# A nanobody interface on a rhodanese-related sulfurtransferase

The target was a rhodanese-related sulfurtransferase, with this sequence: MKSVKEMVDEANAIVDHLPGAEALALHGREDVTFVDLRDIRELKREGRVPGAFHCPRGMLEFWLDPASPYANDVFQKGGTYVFFCAAGWRSALAARTAQEMGLEGVTHIEDGFAGWRDAGGAVETD

The starting binder was a nanobody: QVQLVETGGGLVQPGGSLRLSCTASGFSIRFRQLTWYRQAPGKQRELVAVIGSVTGRTNYTDSVRGRFTISRDNTKNMVYLQMNSLKPEDTAVYYCNVNNTDSWGQGTQVTVSS

Predicted structure:
């Protein structure tokens, strides 16, 4: 059985990625969309990146595909998409999938929301 | 029409250098990840080098790290692979690829032999 660690390592070898500290410089830019792949309970418990679009990992492919009944216009904006999850594993797999589906300008935060927070990134709570 | 054309291959002695080029037409490479793969006779196609779509960071398979350099020129719509210190084990057909799709060109043959 292929491990999730192997899958994440393989994904990171072929997708663009950056540490949370570098992602801070992208935050707030008009041509950049942050995409939070975490479950809603993680957002409620740990906070959000201000302005990030919430797309739970389980819905990503269906929101990406313009022919899907769940298609979301956010993925038609163009520009840069910065995917992230808690620690960078789900987002590595998601970035690989999105590239295969044809989404351009995809990168992901390799150390996730944890790395974002550790670098002093803005966090919004309820 | 979307097309990728690899050039720059040839016969070279061990220790020599080659520069491969990949010309893209029908689309812009600007926001796309670019990779070089290679396939030796009887072997599976393997990743050689990657350059990221957003950060421009590069990554290499261990056997070529320090010897090969991937680069891009978005204004010329071209991708390059500079290959130095070539070894017989580098002999293969080299392919460039965009966004790691299943769309492949004919490749360019690199042969490292005395």
């Amino acid at each position: 059985m292929k491990s999730v660690k192997e899958m994440v390592d393989e994904a990171n070898a072929i997708v663009d990625h950056l540490p949370g500290a570098e992602a801070l410089a992208l935050h707030g830019r008009e041509d950049v969309t942050f995409v939070d792949l975490r479950d809603i309970r993680e957002l409620k418990r740990e906070g959000r990146v201000p302005g990030a679009f919430h797309c739970p990992r389980g819905m990503l492919e269906f929101w990406l595909d313009p022919a899907s009944p769940y298609a979301n216009d956010v993925f038609q904006k163009g520009g840069t998409y910065v995917f992230f999850c808690a620690a960078g594993w789900r987002s590595a797999l998601a970035a690989r999938t999105a590239q295969e589906m044809g989404l351009e300008g995809v990168t992901h935060i390799e150390d996730g929301f944890a790395g974002w927070r550790d670098a002093g990134g803005a966090v919004e709570t309820d | 029409q979307v097309q990728l054309v690899e050039t720059g291959g040839g016969l070279v002695q061990p220790g020599g250098s080659l520069r491969l080029s990949c010309t893209a037409s029908g689309f812009s490479i600007r926001f796309r990840q670019l990779t070089w793969y290679r396939q030796a006779p009887g072997k599976q196609r393997e990743l050689v080098a990657v350059i990221g779509s957003v950060t421009g960071r590069t990554n290499y398979t261990d056997s070529v790290r320090g010897r090969f350099t991937i680069s891009r020129d978005n204004t010329k719509n071209m991708v390059y692979l500079q290959m130095n210190s070539l070894k017989p084990e580098d002999t293969a057909v080299y392919y460039c690829n965009v966004n790691n799709t299943d769309s492949w060109g004919q490749g360019t043959q690199v042969t490292v032999s005395s």

The site included target Ile14 to Leu18, nearby Glu22 and Thr80, and Glu104 to Thr107, mixing hydrophobic surface, acids and exposed backbone. Numbering ran sequentially along each chain, without an antibody scheme. All structures were computed, and each mutation's effect was inferred from those predictions rather than measured. Each mutant was built on the best design so far, called the reference.

## CDR2 and the target's Asp16 loop

G52F replaced a CDR2 glycine that only grazed target Asp16. For this mutation, predicted binding was much higher. Phe52 lay against target Ile14, Val15 and Asp16, probably filling empty space, and binder Asn59 gained a hydrogen bond to target Ala13's backbone. This mutant became the reference.

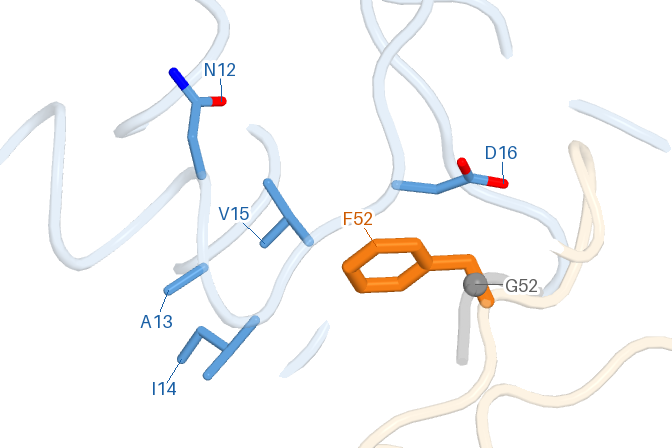
G52F beside target Ile14, Val15 and Asp16, with the old residue gray, the new orange and the target blue. These views use one predicted model apiece and draw its polar contacts as dashes; the text counts only contacts that most of the models share.

S53G removed a side chain lightly touching target Asp16, Gly105 and Val106. With it in place, predicted binding was weaker than for the reference. Gly53 brushed only Asp16, and its flexibility may have loosened the loop.

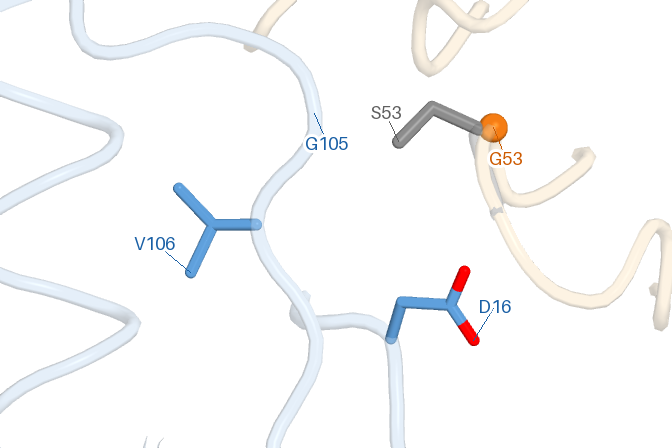
S53G near target Asp16, Gly105 and Val106.

## The CDR1 and CDR2 faces

F31R+Q33N changed binder Phe31, which skimmed target Glu104 and Gly105, and Gln33, which hydrogen-bonded to target Ile14's backbone. Under this pair, interaction was predicted to be favoured. Arg31 rested on target Gly79 and Glu104 and paired backbones with Gly105, while Asn33 hydrogen-bonded to target Gln99. Binder Asn100 reached target Ile14, although Asn59 lost its bond. Either mutation could have been responsible, and both entered the reference.

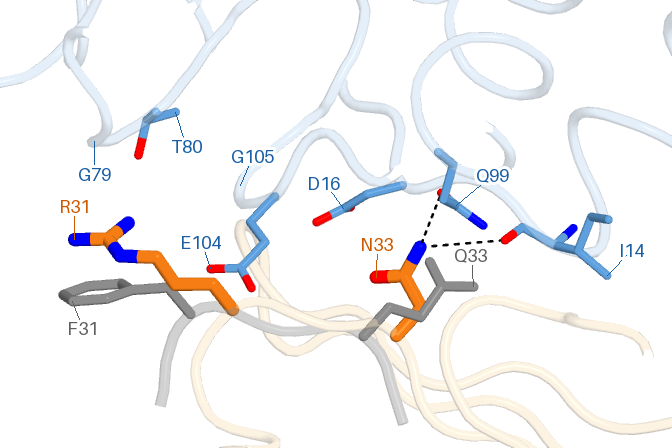
F31R+Q33N near target Gly79, Gln99 and Glu104.

F52Y+T55I altered the ring covering target Ile14 to Asp16 and a threonine that hydrogen-bonded to target Asp16 and touched Leu18. This mutant fell far below the reference in the prediction, with no reliable pose. The added hydroxyl at 52 may have crowded the site, or the lost one at 55 may have mattered.

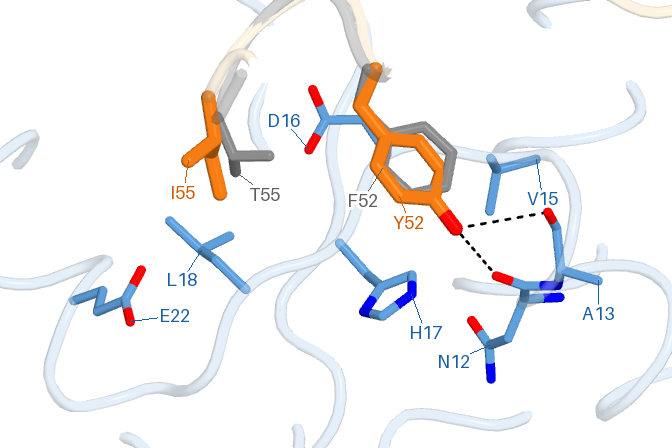
F52Y+T55I near target Val15, Asp16 and Leu18.

## Around target Ile14 and Glu104

N100D charged a CDR3 asparagine that touched target Ile14 and hydrogen-bonded to its backbone. Predicted binding held steady, and the reference was kept, as after every tie. Asp100 still touched Ile14 and formed a salt bridge with target Arg96, perhaps offset by the lost hydrogen bond and repulsion from target Glu100.

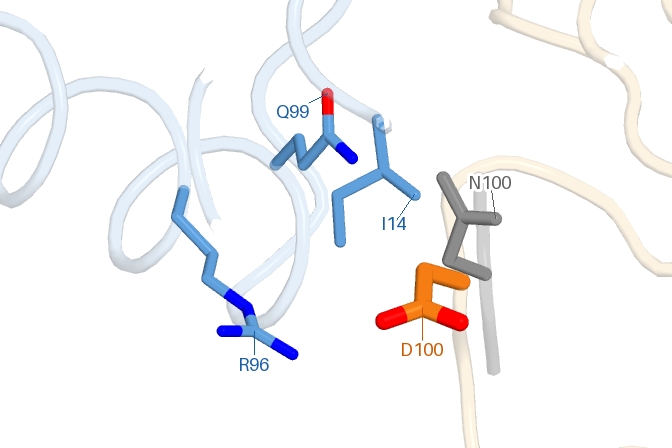
N100D near target Ile14, Arg96 and Gln99.

R31G+N33G+V54Y removed the side chains meeting target Gly79, Glu104 and Gln99, and enlarged a valine nestled against target Thr80, Gly105 and Thr107. With these mutations, modelled binding was much weaker. Gly31 kept only its backbone bond, Gly33 lost contact, and Tyr54 left target Gly105 while reaching Leu18 and Leu26. New contacts here and elsewhere apparently could not compensate.

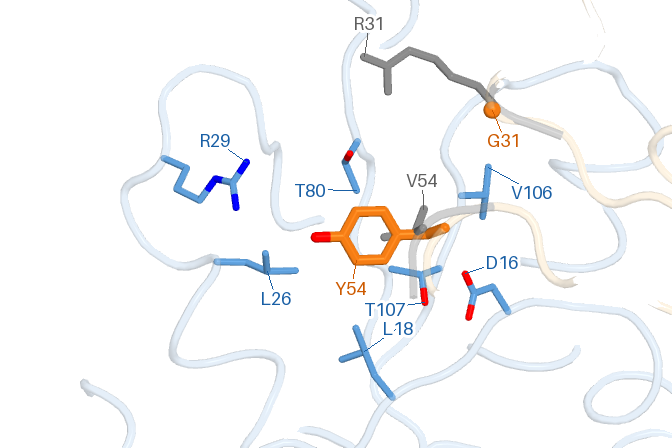
V54Y and R31G with target Leu18, Leu26, Thr80 and Thr107.

R31A+R32N+D102G changed binder Arg31, lying on target Gly79 and Glu104, Arg32, salt-bridged to that glutamate, and Asp102, which had no lasting contact. Interaction was predicted to be essentially unaffected. Ala31 kept the backbone bond and Glu104 contact, Asn32 hydrogen-bonded to Glu104, and binder Asn99's backbone bonded to target Gln99, possibly balancing the losses.

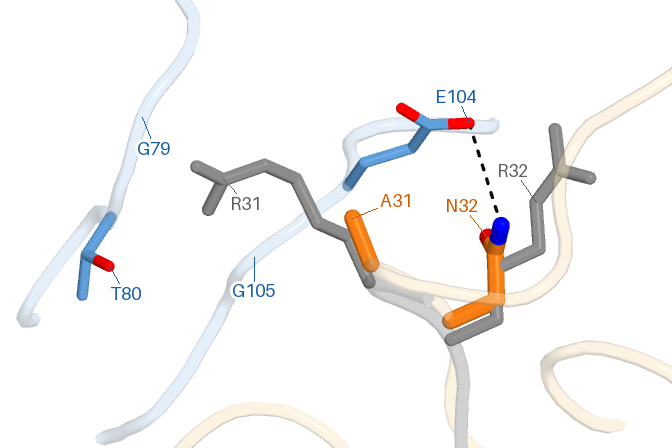
R31A and R32N near target Gly79, Glu104 and Gly105.

N100D+T101S changed the asparagine on target Ile14 and a threonine without a steady partner. The binder bearing both was predicted to perform like the reference. Asp100 again met opposing charges at target Arg96 and Glu100, and Ser101 remained uninvolved.

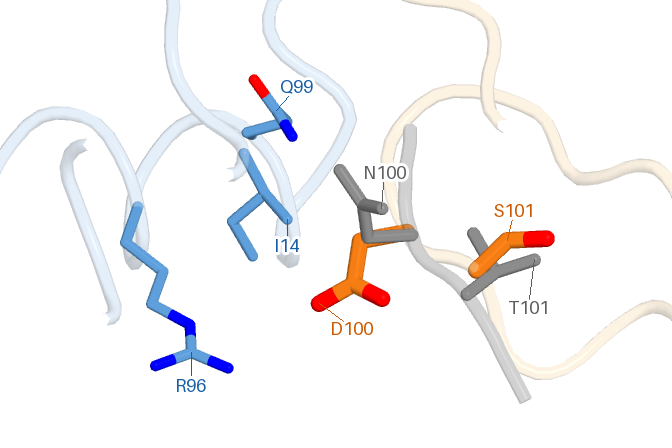
N100D+T101S with target Ile14, Arg96 and Gln99.

R32N alone removed the salt bridge to target Glu104. For this mutation, computed binding was steady. Asn32 hydrogen-bonded to Glu104, and binder Asn99 again bonded to target Gln99, suggesting that neutral polar contacts could replace the charge pair.

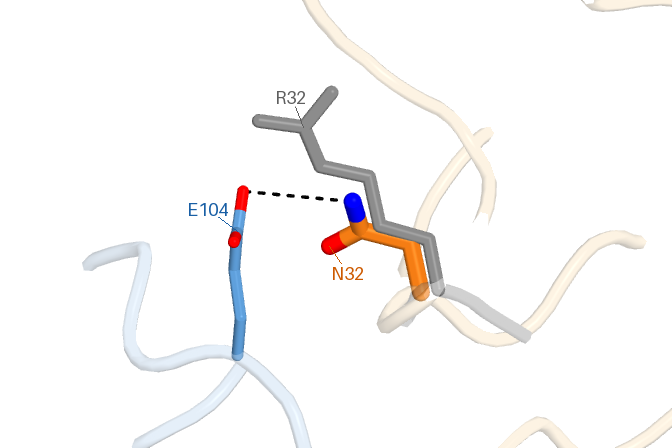
R32N beside target Glu104.

## CDR2 from target Ile14 to Glu22

F52L+S53G+N99I changed the ring on target Ile14 to Asp16, the serine grazing Asp16 and Gly105, and the asparagine against target Gln99. With these in place, predicted binding was far weaker than for the reference. No dependable pose emerged to explain why, although S53G had already been unfavourable alone.

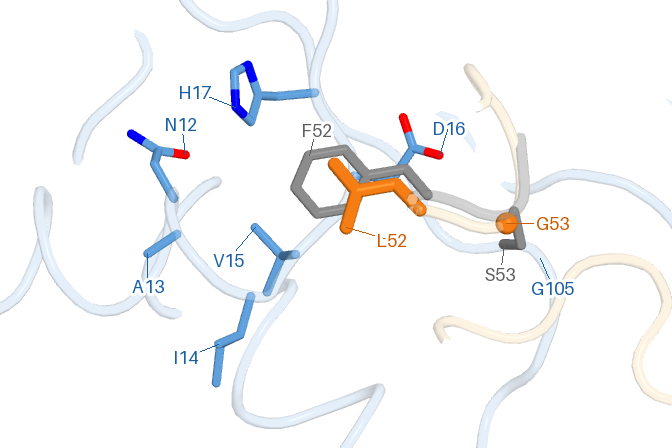
F52L and S53G near target Ile14, Asp16 and Gly105.

R32K+S53E+R57Y replaced the arginines salt-bridged to target Glu104 and Glu22, along with that same lightly engaged serine. Under this combination, modelled interaction was favoured. Lys32 kept its salt bridge, Glu53 made little contact, and Tyr57 both hydrogen-bonded to Glu22 and lay against it. Binder Arg31 exchanged its bond to target Gly105 for one to Gly79's backbone, and framework Leu47 met target Ala13. Tyrosine's added packing may have helped, but no mutation was isolated. All three joined the reference.

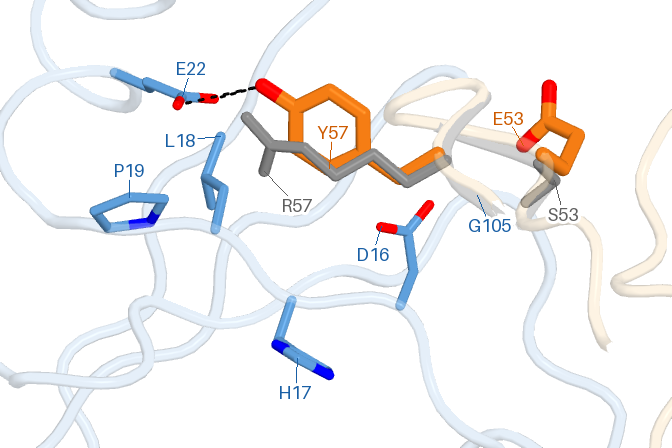
R57Y and S53E near target Asp16, Glu22 and Gly105.

F52R+V54I+Y57F altered the residues covering target Ile14 to Asp16, the Thr80 patch and Glu22, respectively. This binder was predicted to underperform the reference greatly, and its placement was uncertain. Plausible causes included charge on a hydrophobic patch, extra bulk at 54 and the missing tyrosine hydroxyl.

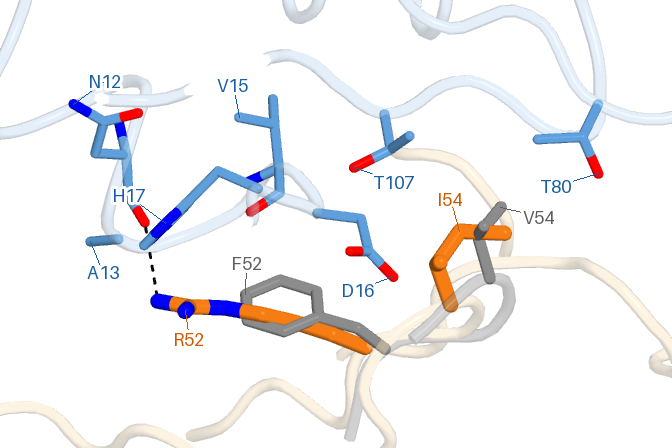
F52R and V54I near target Val15, Asp16, Thr80 and Thr107.

## The target's Gly79, Gln99 and Glu104 flank

R31Q shortened a residue that hydrogen-bonded to target Gly79's backbone and leaned on Glu104. For this mutation, predicted binding was lower. Gln31 only brushed those residues and Gly105, so arginine's reach probably helped here, although alanine had been tolerated in an earlier combination.

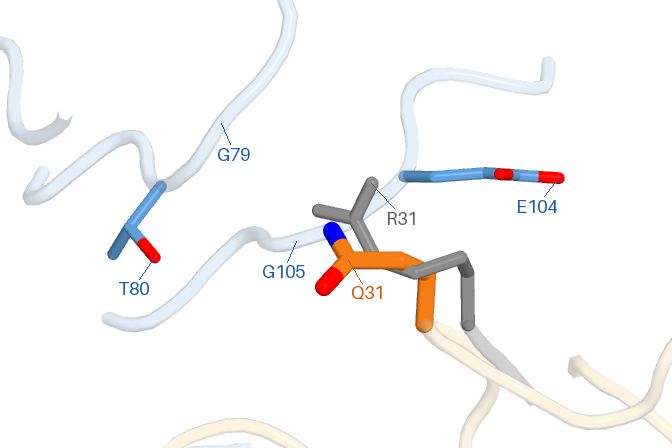
R31Q near target Gly79, Glu104 and Gly105.

N99H replaced the CDR3 residue resting on target Gln99. With it in place, expected binding was about the same as for the reference. His99 kept that contact, touched target Gly102 and hydrogen-bonded to Leu103's backbone. The added contacts did not explain the tie.

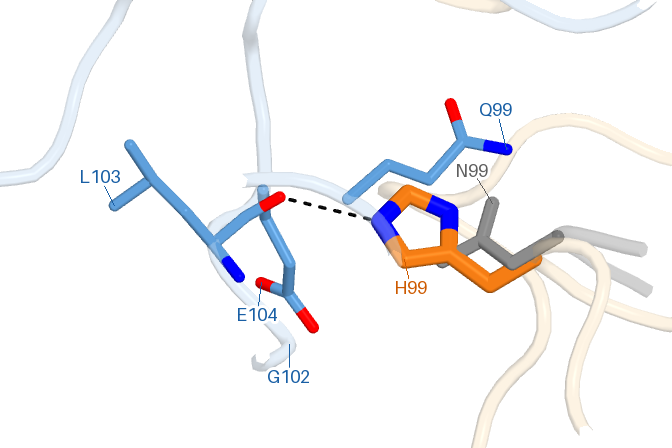
N99H near target Gln99, Gly102 and Leu103.

K32F+E53G+N100D changed the lysine paired with target Glu104, the glutamate skimming Asp16 and Gly105, and the asparagine on Ile14. Interaction was predicted to be strongly disfavoured. Phe32 touched Glu104 without a salt bridge, Asp100 paired with target Arg96, and binder Arg31 shifted from target Gly79 and Glu104 to Gly105. Since N100D had been neutral earlier, the nonpolar ring and flexible glycine were likelier causes.

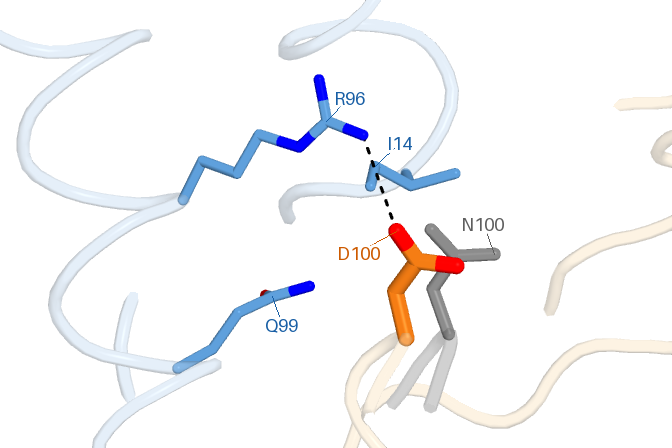
N100D with target Ile14, Arg96 and Gln99.

## The target's Asp16 loop and its neighbours

F52D put an acid in place of the ring covering target Ile14, Val15 and Asp16. The binder bearing it fell far short of the reference in the prediction and had no trustworthy pose. Aspartate probably sacrificed hydrophobic packing while repelling Asp16.

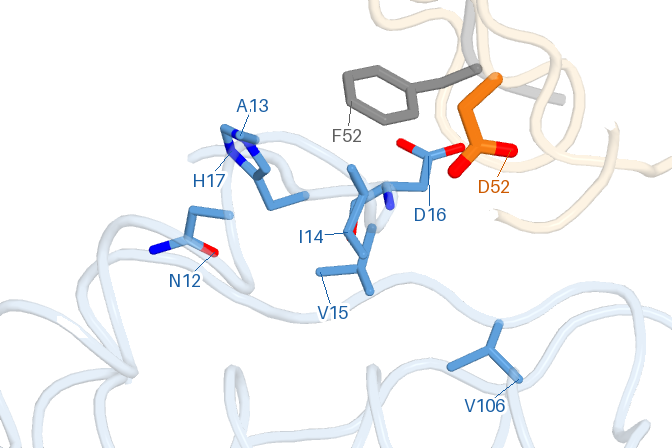
F52D laid onto the reference pose, near target Ile14, Val15 and Asp16.

N33Y+T55N replaced the hydrogen-bonding partners of target Gln99 and Asp16. For this pair, computed binding was much lower. The binder could not be placed reliably, so crowding by tyrosine and poorer bonding by asparagine remained conjectures.

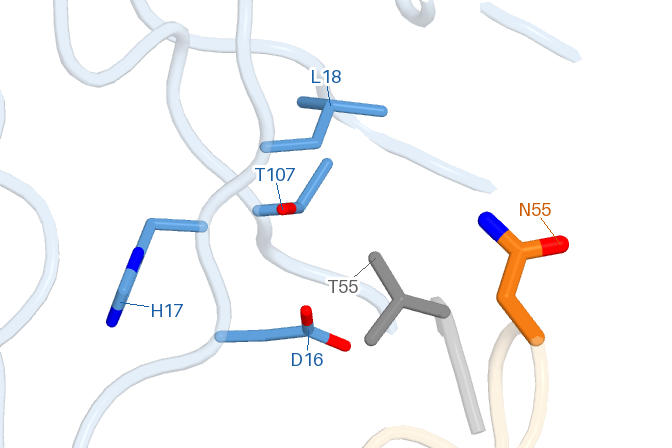
T55N laid onto the reference pose, near target Asp16 and Leu18.

R31F+N33Q+E53S restored starting residues at positions contacting target Gly79, Glu104, Gln99 and, faintly, Asp16 and Gly105. With these reversions, predicted binding was much weaker than for the reference. Phe31 found no stable contact, Gln33 returned to target Ile14's backbone, and binder Leu47, Asn99 and Asn100 lost packing. This suggested that the changed residues also helped seat neighbouring parts of the binder.

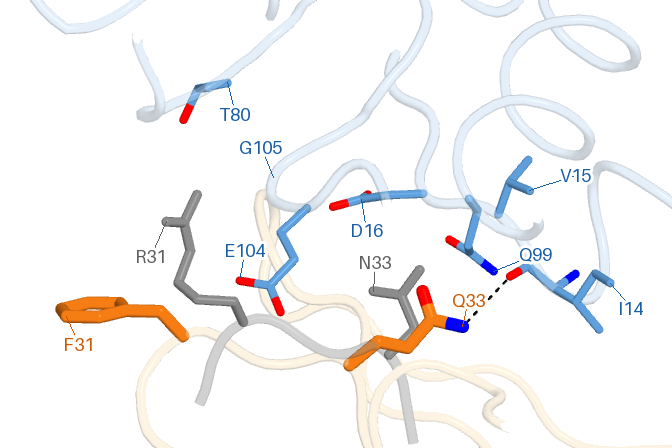
R31F and N33Q near target Ile14, Gln99 and Glu104.

V54T+Y57R changed the valine against target Thr80, Gly105 and Thr107 and the tyrosine on target Glu22. Under this pair, modelled interaction was strongly disfavoured. Thr54 kept its backbone bond to target Asp16 but packed only against Thr107. Arg57 salt-bridged Glu22 and hydrogen-bonded to target His17's backbone. Lost packing at either position may have outweighed these polar gains.

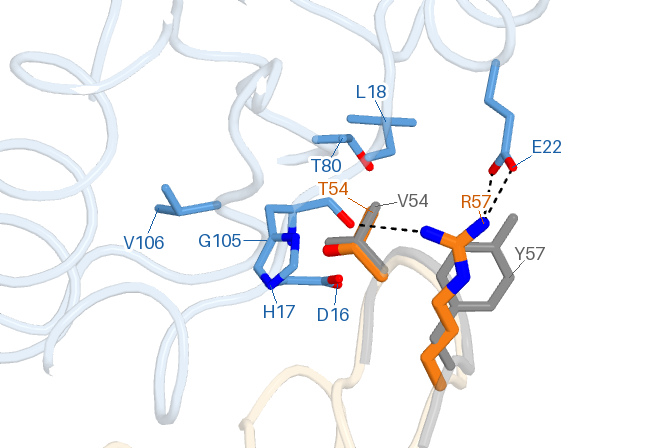
V54T+Y57R near target Asp16, His17, Glu22 and Thr80.

## The whole interface

The best design carried F31R+R32K+Q33N+G52F+S53E+R57Y. It had a confidently modelled interface and was predicted to bind far better than the start.

Its sequence was: QVQLVETGGGLVQPGGSLRLSCTASGFSIRRKNLTWYRQAPGKQRELVAVIFEVTGYTNYTDSVRGRFTISRDNTKNMVYLQMNSLKPEDTAVYYCNVNNTDSWGQGTQVTVSS

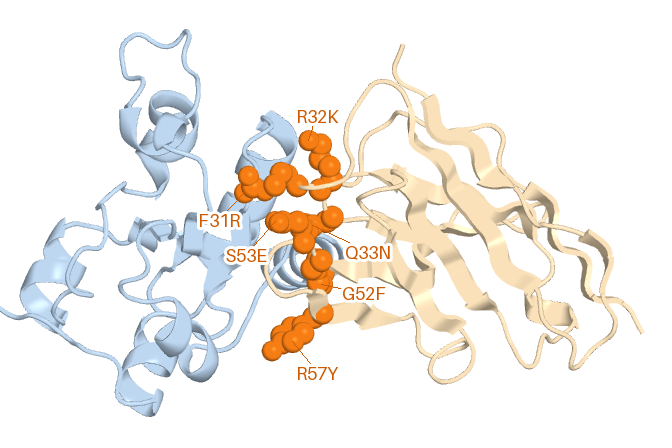
The final complex, with the target pale blue, the binder pale orange and side chains differing from the start as orange spheres.

The predictions favoured a CDR2 core with phenylalanine at 52, covering target Ile14 to Asp16. Valine at 54 against target Thr80 and Thr107, threonine at 55 bonding to Asp16, and tyrosine at 57 on Glu22 completed it, though their evidence came only from combined mutations.

In CDR1, the predictions favoured arginine at 31 with asparagine at 33, and a polar partner for target Glu104 at 32, whether lysine, arginine or asparagine. CDR3 tolerated several changes without benefit. The choices to avoid were aspartate at 52, glycine at 53 and glutamine at 31. More tentatively, the predictions discouraged any replacement of binder Phe52, Val54, Thr55 or Asn33, since every mutant containing one fared far worse.